The binder covers a patch of a bacterial HEPN domain-containing protein made of two loops and their neighboring helices. Both loops display aromatic and aliphatic side chains, and each has an arginine beside it.

Target sequence: MAKLAQAWQRSSREDFKVAKSLFDNKHYAYCLFFCHLAVEKALKRIYLLRQQKLPPFVHNLVRIADESGLQLDNALRMDLQELTTFNIKARYEIVKAQFHRQANKSYTQKWPTRSTEILNLLKKAR

Starting minibinder, 86 residues: MYTEEELELYAKILENNMDVPIEAEDLVQEAVYKALQKGNLNEKSLKRIARKVFKKLKKQYPNVSDKSLKFIVKVVIKEAKKEFLQ

This is the structural model for those sequences.
């Protein structure tokens, strides 16, 4: 289990580096997608450490966090819910083109910063 | 491929009922991973998953029309086919 937790932590950091690079290169929808992936892996690591079993095989960040035993204040819960939508919107053919058009700098720019805050908070939450 | 009417319908669903598409994704992903562990993911098992997920969503979201729930499940299952059966 320690090996898997370490792998998720490393992969989370790598995904977040990709997210920041995508933002800098104006690939905003993909930036948002990788922000979700980074937070998802960080939450799955916490789930594994707290529950001593594999997390649910879902992309729903609120569900992973809630089932891990983390207490979410309202602001964090709403952020995790919005991050979750980036995974669906970036993957699903029916909404992908619209999402890429809607994800501009103004909409996207808060999310690398907010994801940094979330990831730091999750590092402190053992 | 989705028609213009289907694109507009799903966009309205996302605007009004984002919880339902997220729950549908969760239910399908969990069922698909269970089927994968058994080596039992194919077109027939996906049809069973679709029916089971629709029934769960109907119970959980009684105020959402059957038409909307069926469409949400159709979309989520199509995405699962693309991801896991291609």
């Amino acid at each position: 289990m320690a090996k898997l937790a370490q792998a998720w932590q490393r992969s989370s950091r790598e995904d977040f580096k990709v997210a920041k690079s995508l933002f800098d290169n104006k690939h905003y929808a993909y930036c948002l997608f990788f922000c979700h992936l980074a937070v998802e892996k960080a939450l799955k690591r916490i789930y594994l450490l707290r529950q001593q079993k594999l997390p649910p095989f879902v992309h729903n960040l609120v569900r992973i966090a809630d089932e891990s035993g983390l207490q979410l204040d309202n602001a964090l819960r709403m952020d995790l819910q919005e991050l979750t939508t980036f995974n669906i919107k970036a993957r699903y053919e029916i909404v992908k083109a619209q999402f890429h058009r809607q994800a501009n700098k103004s909409y996207t720019q808060k999310w690398p910063t907010r994801s940094t805050e979330i990831l730091n908070l999750l590092k402190k939450a053992r | 491929m989705y028609t213009e009417e289907e694109l507009e319908l799903y966009a309205k669903i996302l605007e009004n009922n984002m919880d339902v598409p997220i729950e549908a994704e969760d239910l399908v992903q969990e069922a698909v991973y269970k089927a994968l562990q058994k080596g039992n993911l194919n077109e027939k098992s996906l049809k069973r998953i679709a029916r089971k997920v629709f029934k769960k969503l109907k119970k959980q979201y009684p105020n959402v029309s059957d038409k909307s729930l069926k469409f949400i499940v159709k979309v989520v299952i199509k995405e699962a086919k693309k991801e896991f059966l291609q």

Helix 2 of the binder lies against the target's Phe57, Val58, Asn60 and Arg63, and also reaches target Thr84, Thr85, Arg91 and Tyr92. Binder helices 1 and 4 meet the target loop that runs from Tyr92 to Val95.

All structures and effects on binding described here are computed with a model, not measured. Each round mutates the template, meaning the best binder so far, and only a variant that improves on the template replaces it.

## Round 1: Glu30

With lysine in place of Glu30, predicted affinity falls. The glutamate rests against target Val58 and forms a salt bridge with target Arg63. Lysine keeps the first contact but sets a positive charge beside the arginine. That repulsion probably contributes to the loss, which new contacts from binder Glu23 and Asp26 to the same arginine do not offset.

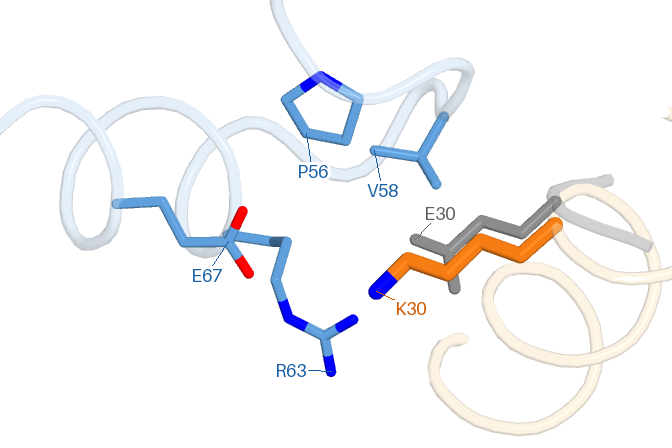
Lysine (orange) in place of Glu30 (gray), with target Pro56, Val58, Arg63 and Glu67 in blue. Each close-up shows one of several predicted models, with close polar atoms joined by dashes; only those that persist from model to model count as bonds in the text.

## Round 2: Glu79

Asparagine in place of Glu79 is strongly disfavored by the calculation. From helix 4, the glutamate lies along target Tyr92 and hydrogen-bonds to the backbone of target Glu93. The variant cannot be placed reliably on the target, so its contacts are unknown. A shorter, neutral side chain may be unable to reproduce that bond.

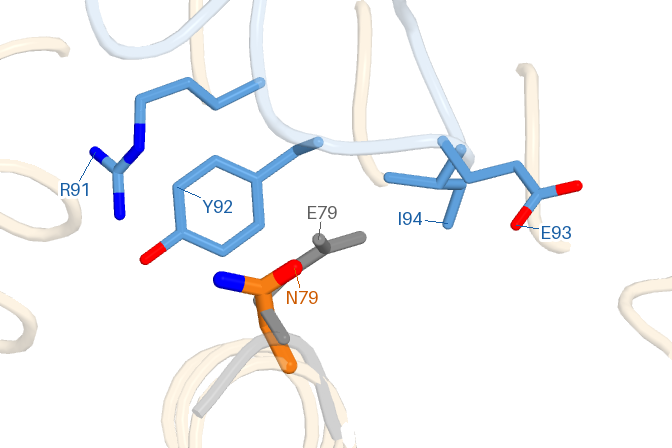
Asparagine in place of Glu79, with target Arg91, Tyr92, Glu93 and Ile94.

## Round 3: Phe84

Tryptophan in place of Phe84 gives a better predicted binder and is carried forward. Neither ring at this helix 4 position makes a persistent contact with the target in this comparison. Tryptophan offers a larger aromatic surface, but the contacts do not explain the gain.

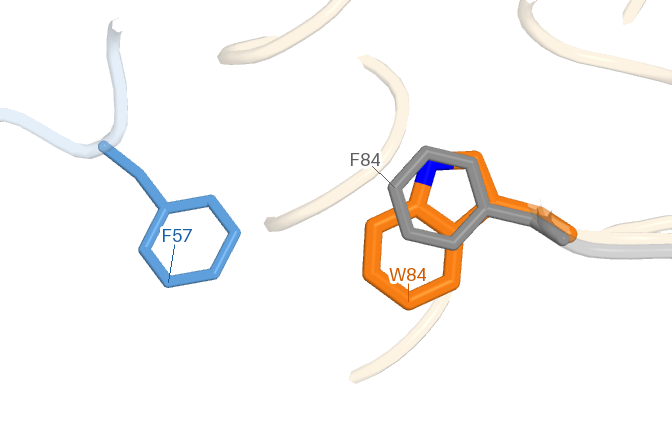
Tryptophan in place of Phe84, with target Phe57.

## Round 4: Glu30

Valine in place of Glu30 is expected to reduce affinity. The salt bridge to target Arg63 disappears, and the short, branched side chain only grazes that arginine and target Phe57 and Val58. Valine seems to lack both the reach and the charge that suit this site.

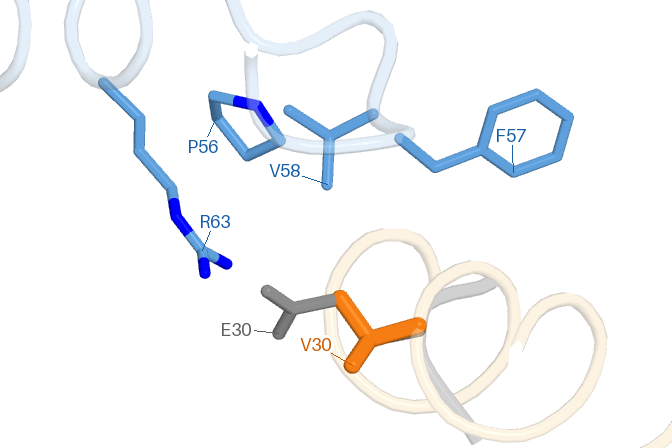
Valine in place of Glu30, with target Phe57, Val58 and Arg63.

## Round 5: Ile22 and Phe71

Leucine in place of Ile22, together with arginine in place of Phe71, is far inferior by the score. In the template, Ile22 sits against target Asn60 and Thr84, while Phe71 covers target Ile94. No dependable complex emerges for the variant. A charge beside a hydrophobic side chain could be costly, as could altered branching at position 22, but the two effects cannot be separated.

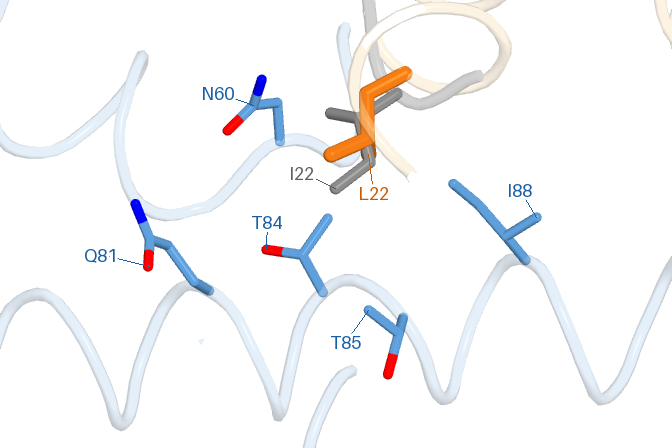
Leucine in place of Ile22, with target Asn60, Thr84, Thr85 and Ile88.

## Round 6: Val76

Predicted affinity falls sharply with methionine in place of Val76. The valine, on helix 4, touches target Tyr92, whereas the variant's position on the target is uncertain. Both side chains are hydrophobic, so methionine's extra length may be the difficulty.

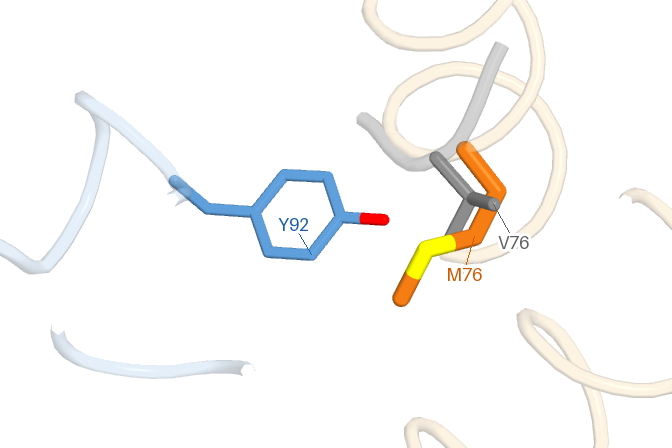
Methionine in place of Val76, with target Tyr92.

## Round 7: Glu79

Aspartate in place of Glu79 makes a much poorer predicted binder. The model finds no convincing arrangement to replace the one in which glutamate meets target Tyr92 and Glu93. Aspartate keeps the charge but is one methylene shorter, which suggests that the carboxylate must also extend far enough to reach the target backbone.

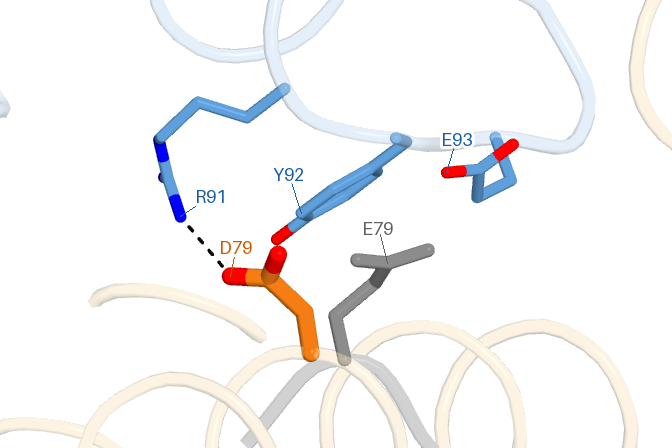
Aspartate in place of Glu79, with target Arg91, Tyr92 and Glu93.

## Round 8: Glu79

The calculation heavily disfavors leucine in place of Glu79. Leucine could in principle lie against target Tyr92, but its side chain cannot hydrogen-bond to the backbone of target Glu93. The missing bond is a plausible cause, although there is no trustworthy complex to inspect.

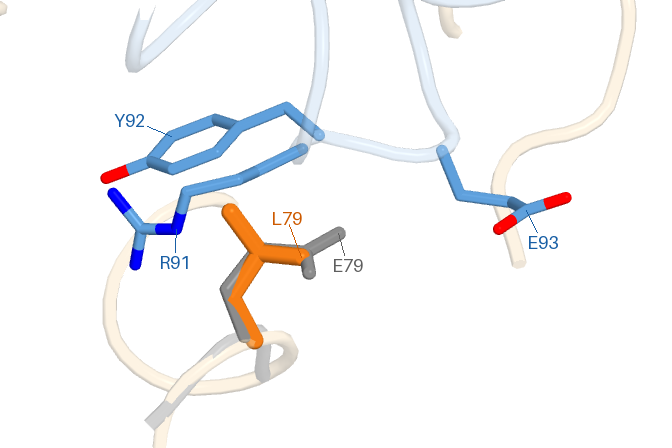
Leucine in place of Glu79, overlaid on the earlier design's pose, with target Arg91, Tyr92 and Glu93.

## Round 9: Asp26

Methionine in place of Asp26 is expected to reduce affinity greatly. The aspartate, on helix 2, nestles against target Val58 and Asn60 and hydrogen-bonds to the latter. With methionine, the binding mode is left unresolved. A long, nonpolar side chain probably fits poorly where a compact polar one had a partner.

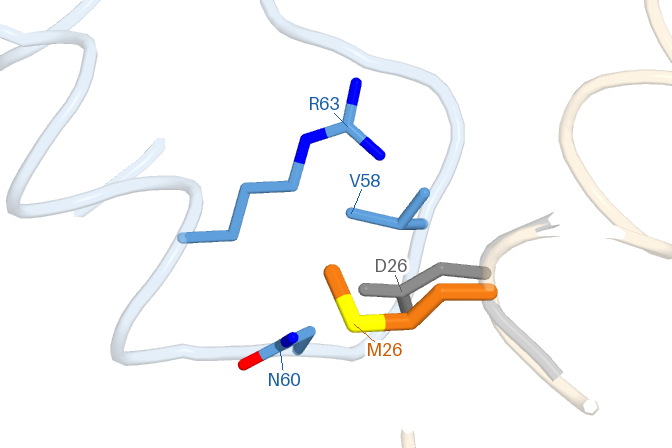
Methionine in place of Asp26, overlaid on the earlier design's pose, with target Val58, Asn60 and Arg63.

## Round 10: Val75

With threonine in place of Val75, the design is markedly inferior by the score. Valine spans target Tyr92 and Ile94 from helix 4, while threonine retains only the tyrosine. The two side chains are nearly alike in shape, so trading a methyl for a hydroxyl likely spoils a hydrophobic fit.

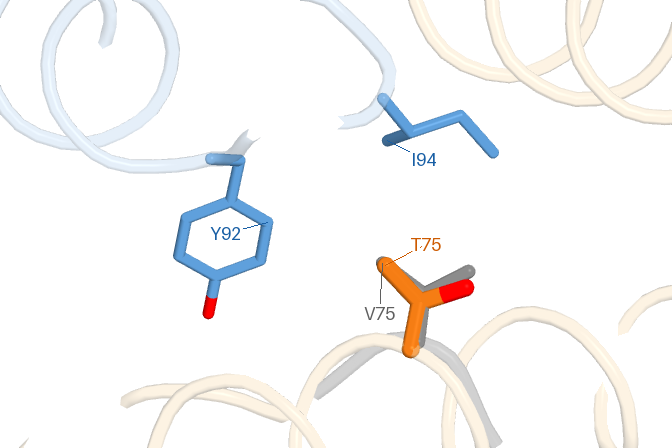
Threonine in place of Val75, with target Tyr92 and Ile94.

## Round 11: Gln29

With asparagine in place of Gln29, predicted affinity rises, and the mutation joins the template. Glutamine only brushes target Phe57, His59 and Arg91, whereas the shorter amide settles against Phe57, which may account for the gain. Elsewhere, binder Tyr2 meets target Glu93, and target Tyr92 gains packing from binder Glu25 while losing it from binder Val76.

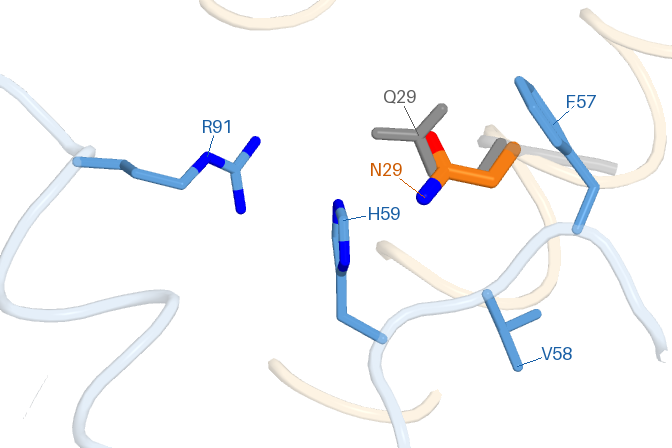
Asparagine in place of Gln29, with target Phe57, Val58, His59 and Arg91.

## Round 12: Glu25 and Lys58

Aspartate in place of Glu25, combined with alanine in place of Lys58, is favored by the calculation, and both are kept. Aspartate preserves the salt bridge to target Arg91 and the hydrogen bond to target Tyr92, though it no longer leans on that ring. Binder Lys82 gains a salt bridge to target Glu93. Binder position 58, on helix 3, has no lasting target contact before or after. The new ion pair may help, but neither mutation can be credited alone.

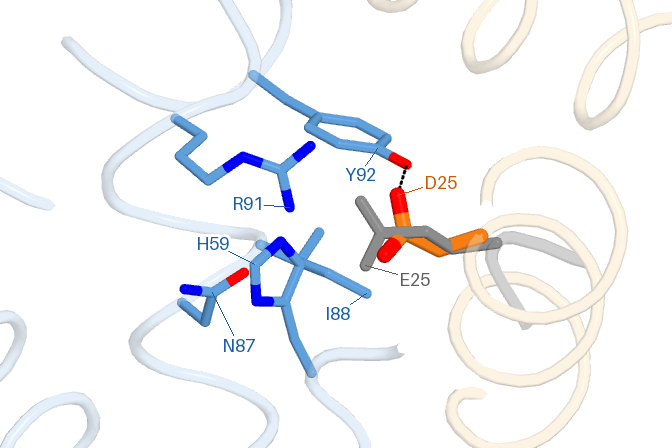
Aspartate in place of Glu25, with target Ile88, Arg91 and Tyr92.

## Round 13: Leu14 and Glu79

Isoleucine in place of Leu14 and glutamine in place of Glu79 together yield a poorer predicted binder. Either residue at position 14, on helix 1, touches target Val95. Glutamine stays against target Tyr92 but loses the backbone bond to target Glu93. Target Ile88 also trades binder Ile22 for Asp25, and binder Val76 returns to the tyrosine. The lost bond would fit the earlier results at position 79, though the isoleucine may contribute.

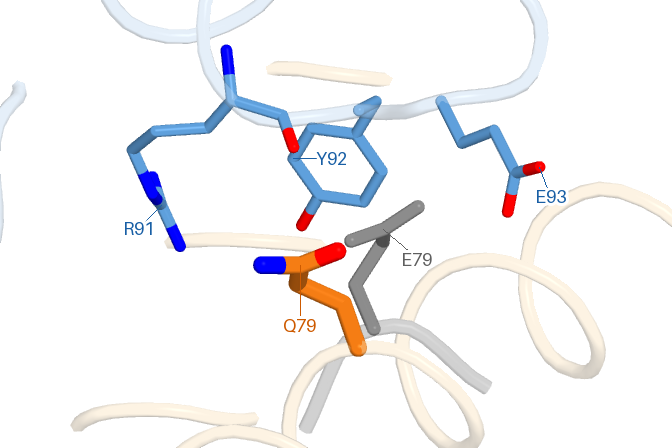
Glutamine in place of Glu79, with target Arg91, Tyr92 and Glu93.

## Round 14: Glu15

Leucine in place of Glu15 makes predicted affinity fall steeply. Neither residue engages the target consistently from this helix 1 site, and the only change is renewed contact between binder Val76 and target Tyr92. The contacts leave so large a loss unexplained.

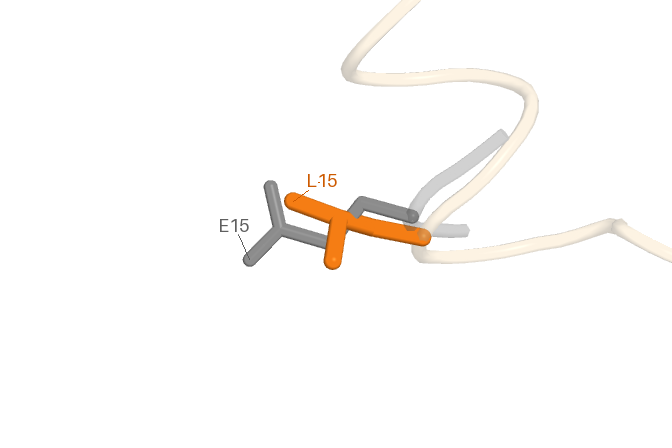
Leucine in place of Glu15, with no target residue near enough to draw.

## Round 15: Glu6

Tyrosine in place of Glu6 is far inferior by the score. The glutamate, on helix 1, skims target Ile94, and tyrosine finds no stable partner. Farther away, binder Glu83 loses its salt bridge to target Arg91, target Ile88 shifts from binder Ile22 to Asp25, and binder Val76 regains target Tyr92. The effect may therefore be indirect.

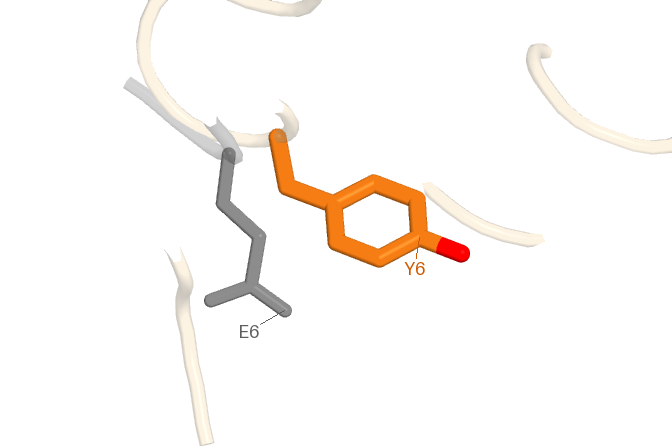
Tyrosine in place of Glu6, with no target residue close enough to show.

## Round 16: Glu30

Aspartate in place of Glu30 is expected to reduce affinity substantially. The salt bridge to target Arg63 survives, but the contact with target Val58 is gone. Since lysine keeps that contact and also fares worse, the site appears to need glutamate's length and charge together.

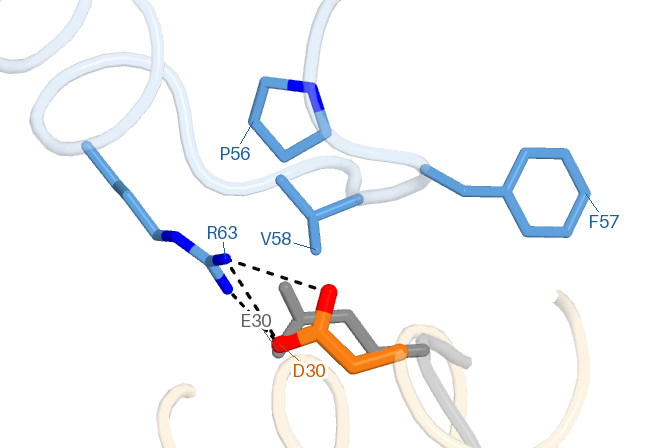
Aspartate in place of Glu30, with target Phe57, Val58 and Arg63.

## Round 17: Asn29

The calculation disfavors serine in place of Asn29. Asparagine rests on target Phe57, which serine scarcely reaches. Binder Trp84, which touches the same ring in the current template, loses its contact too. Serine is probably too small to support this cluster.

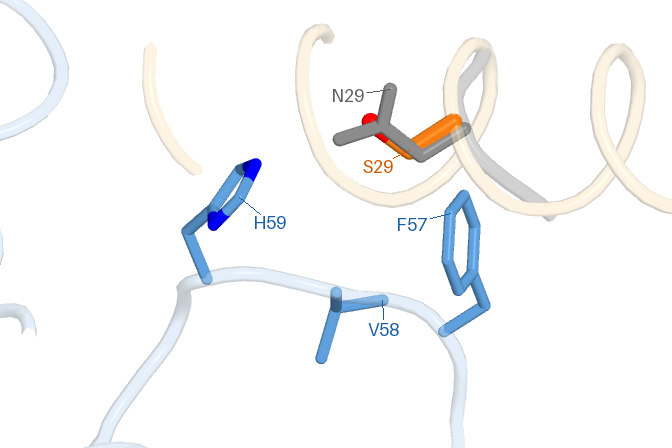
Serine in place of Asn29, with target Phe57, Val58 and His59.

## Round 18: Glu79

Tyrosine in place of Glu79 produces a much poorer predicted binder. The ring lies against target Arg91 and Tyr92 but makes no backbone bond to target Glu93. Binder Lys82 and Glu83 lose their salt bridges, and target Ile88 again passes from binder Ile22 to Asp25. Aromatic packing apparently cannot replace the polar network.

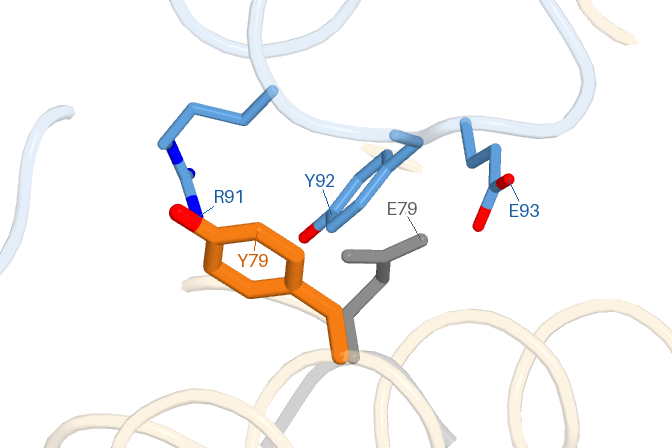
Tyrosine in place of Glu79, with target Arg91, Tyr92 and Glu93.

## What the target wants from a binder

The best design is the template from round 12, far superior to the start by the score and with a confidently modelled interface. It carries aspartate in place of Glu25, asparagine in place of Gln29, alanine in place of Lys58 and tryptophan in place of Phe84.

Final sequence: MYTEEELELYAKILENNMDVPIEADDLVNEAVYKALQKGNLNEKSLKRIARKVFKKLAKQYPNVSDKSLKFIVKVVIKEAKKEWLQ

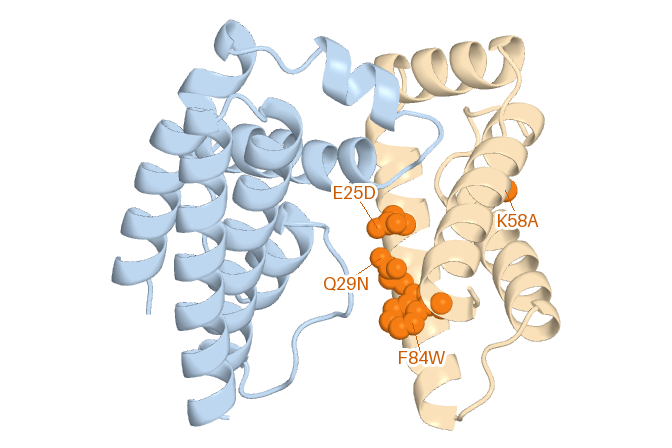
The final complex, with the target pale blue, the binder pale orange and side chains that differ from the start as orange spheres.

The predictions favor acidic side chains of well-matched length. Binder Glu79 reaches the backbone of target Glu93, and no replacement tried equals it. Binder Asp26 and Glu30 share target Val58 and Arg63, with Asp26 also bonding to target Asn60. Binder Asp25 and Glu83 pair with target Arg91, while binder Lys82 supplies a positive partner for target Glu93.

Around these polar contacts, the predictions favor close packing. Target Phe57 takes a mid-sized asparagine at binder position 29, along with the aromatic Tyr33 and Trp84. Target Tyr92 and Ile94 suit a small, nonpolar valine at binder position 75. Binder Tyr2, Leu7, Tyr10, Leu14 and Phe71 cover target Ile94 and Val95, and binder Met18 and Ile22 cover the target helix around Thr85, although none of these is tested alone.

The calculation disfavors shortening, neutralizing or reversing the acid at binder position 30, replacing the one at 79, putting long methionine at 26 or 76, and adding polarity at 75. It also favors keeping binder Glu6 and Glu15 over the more hydrophobic residues tried, so a position with little target contact should not be assumed free to change.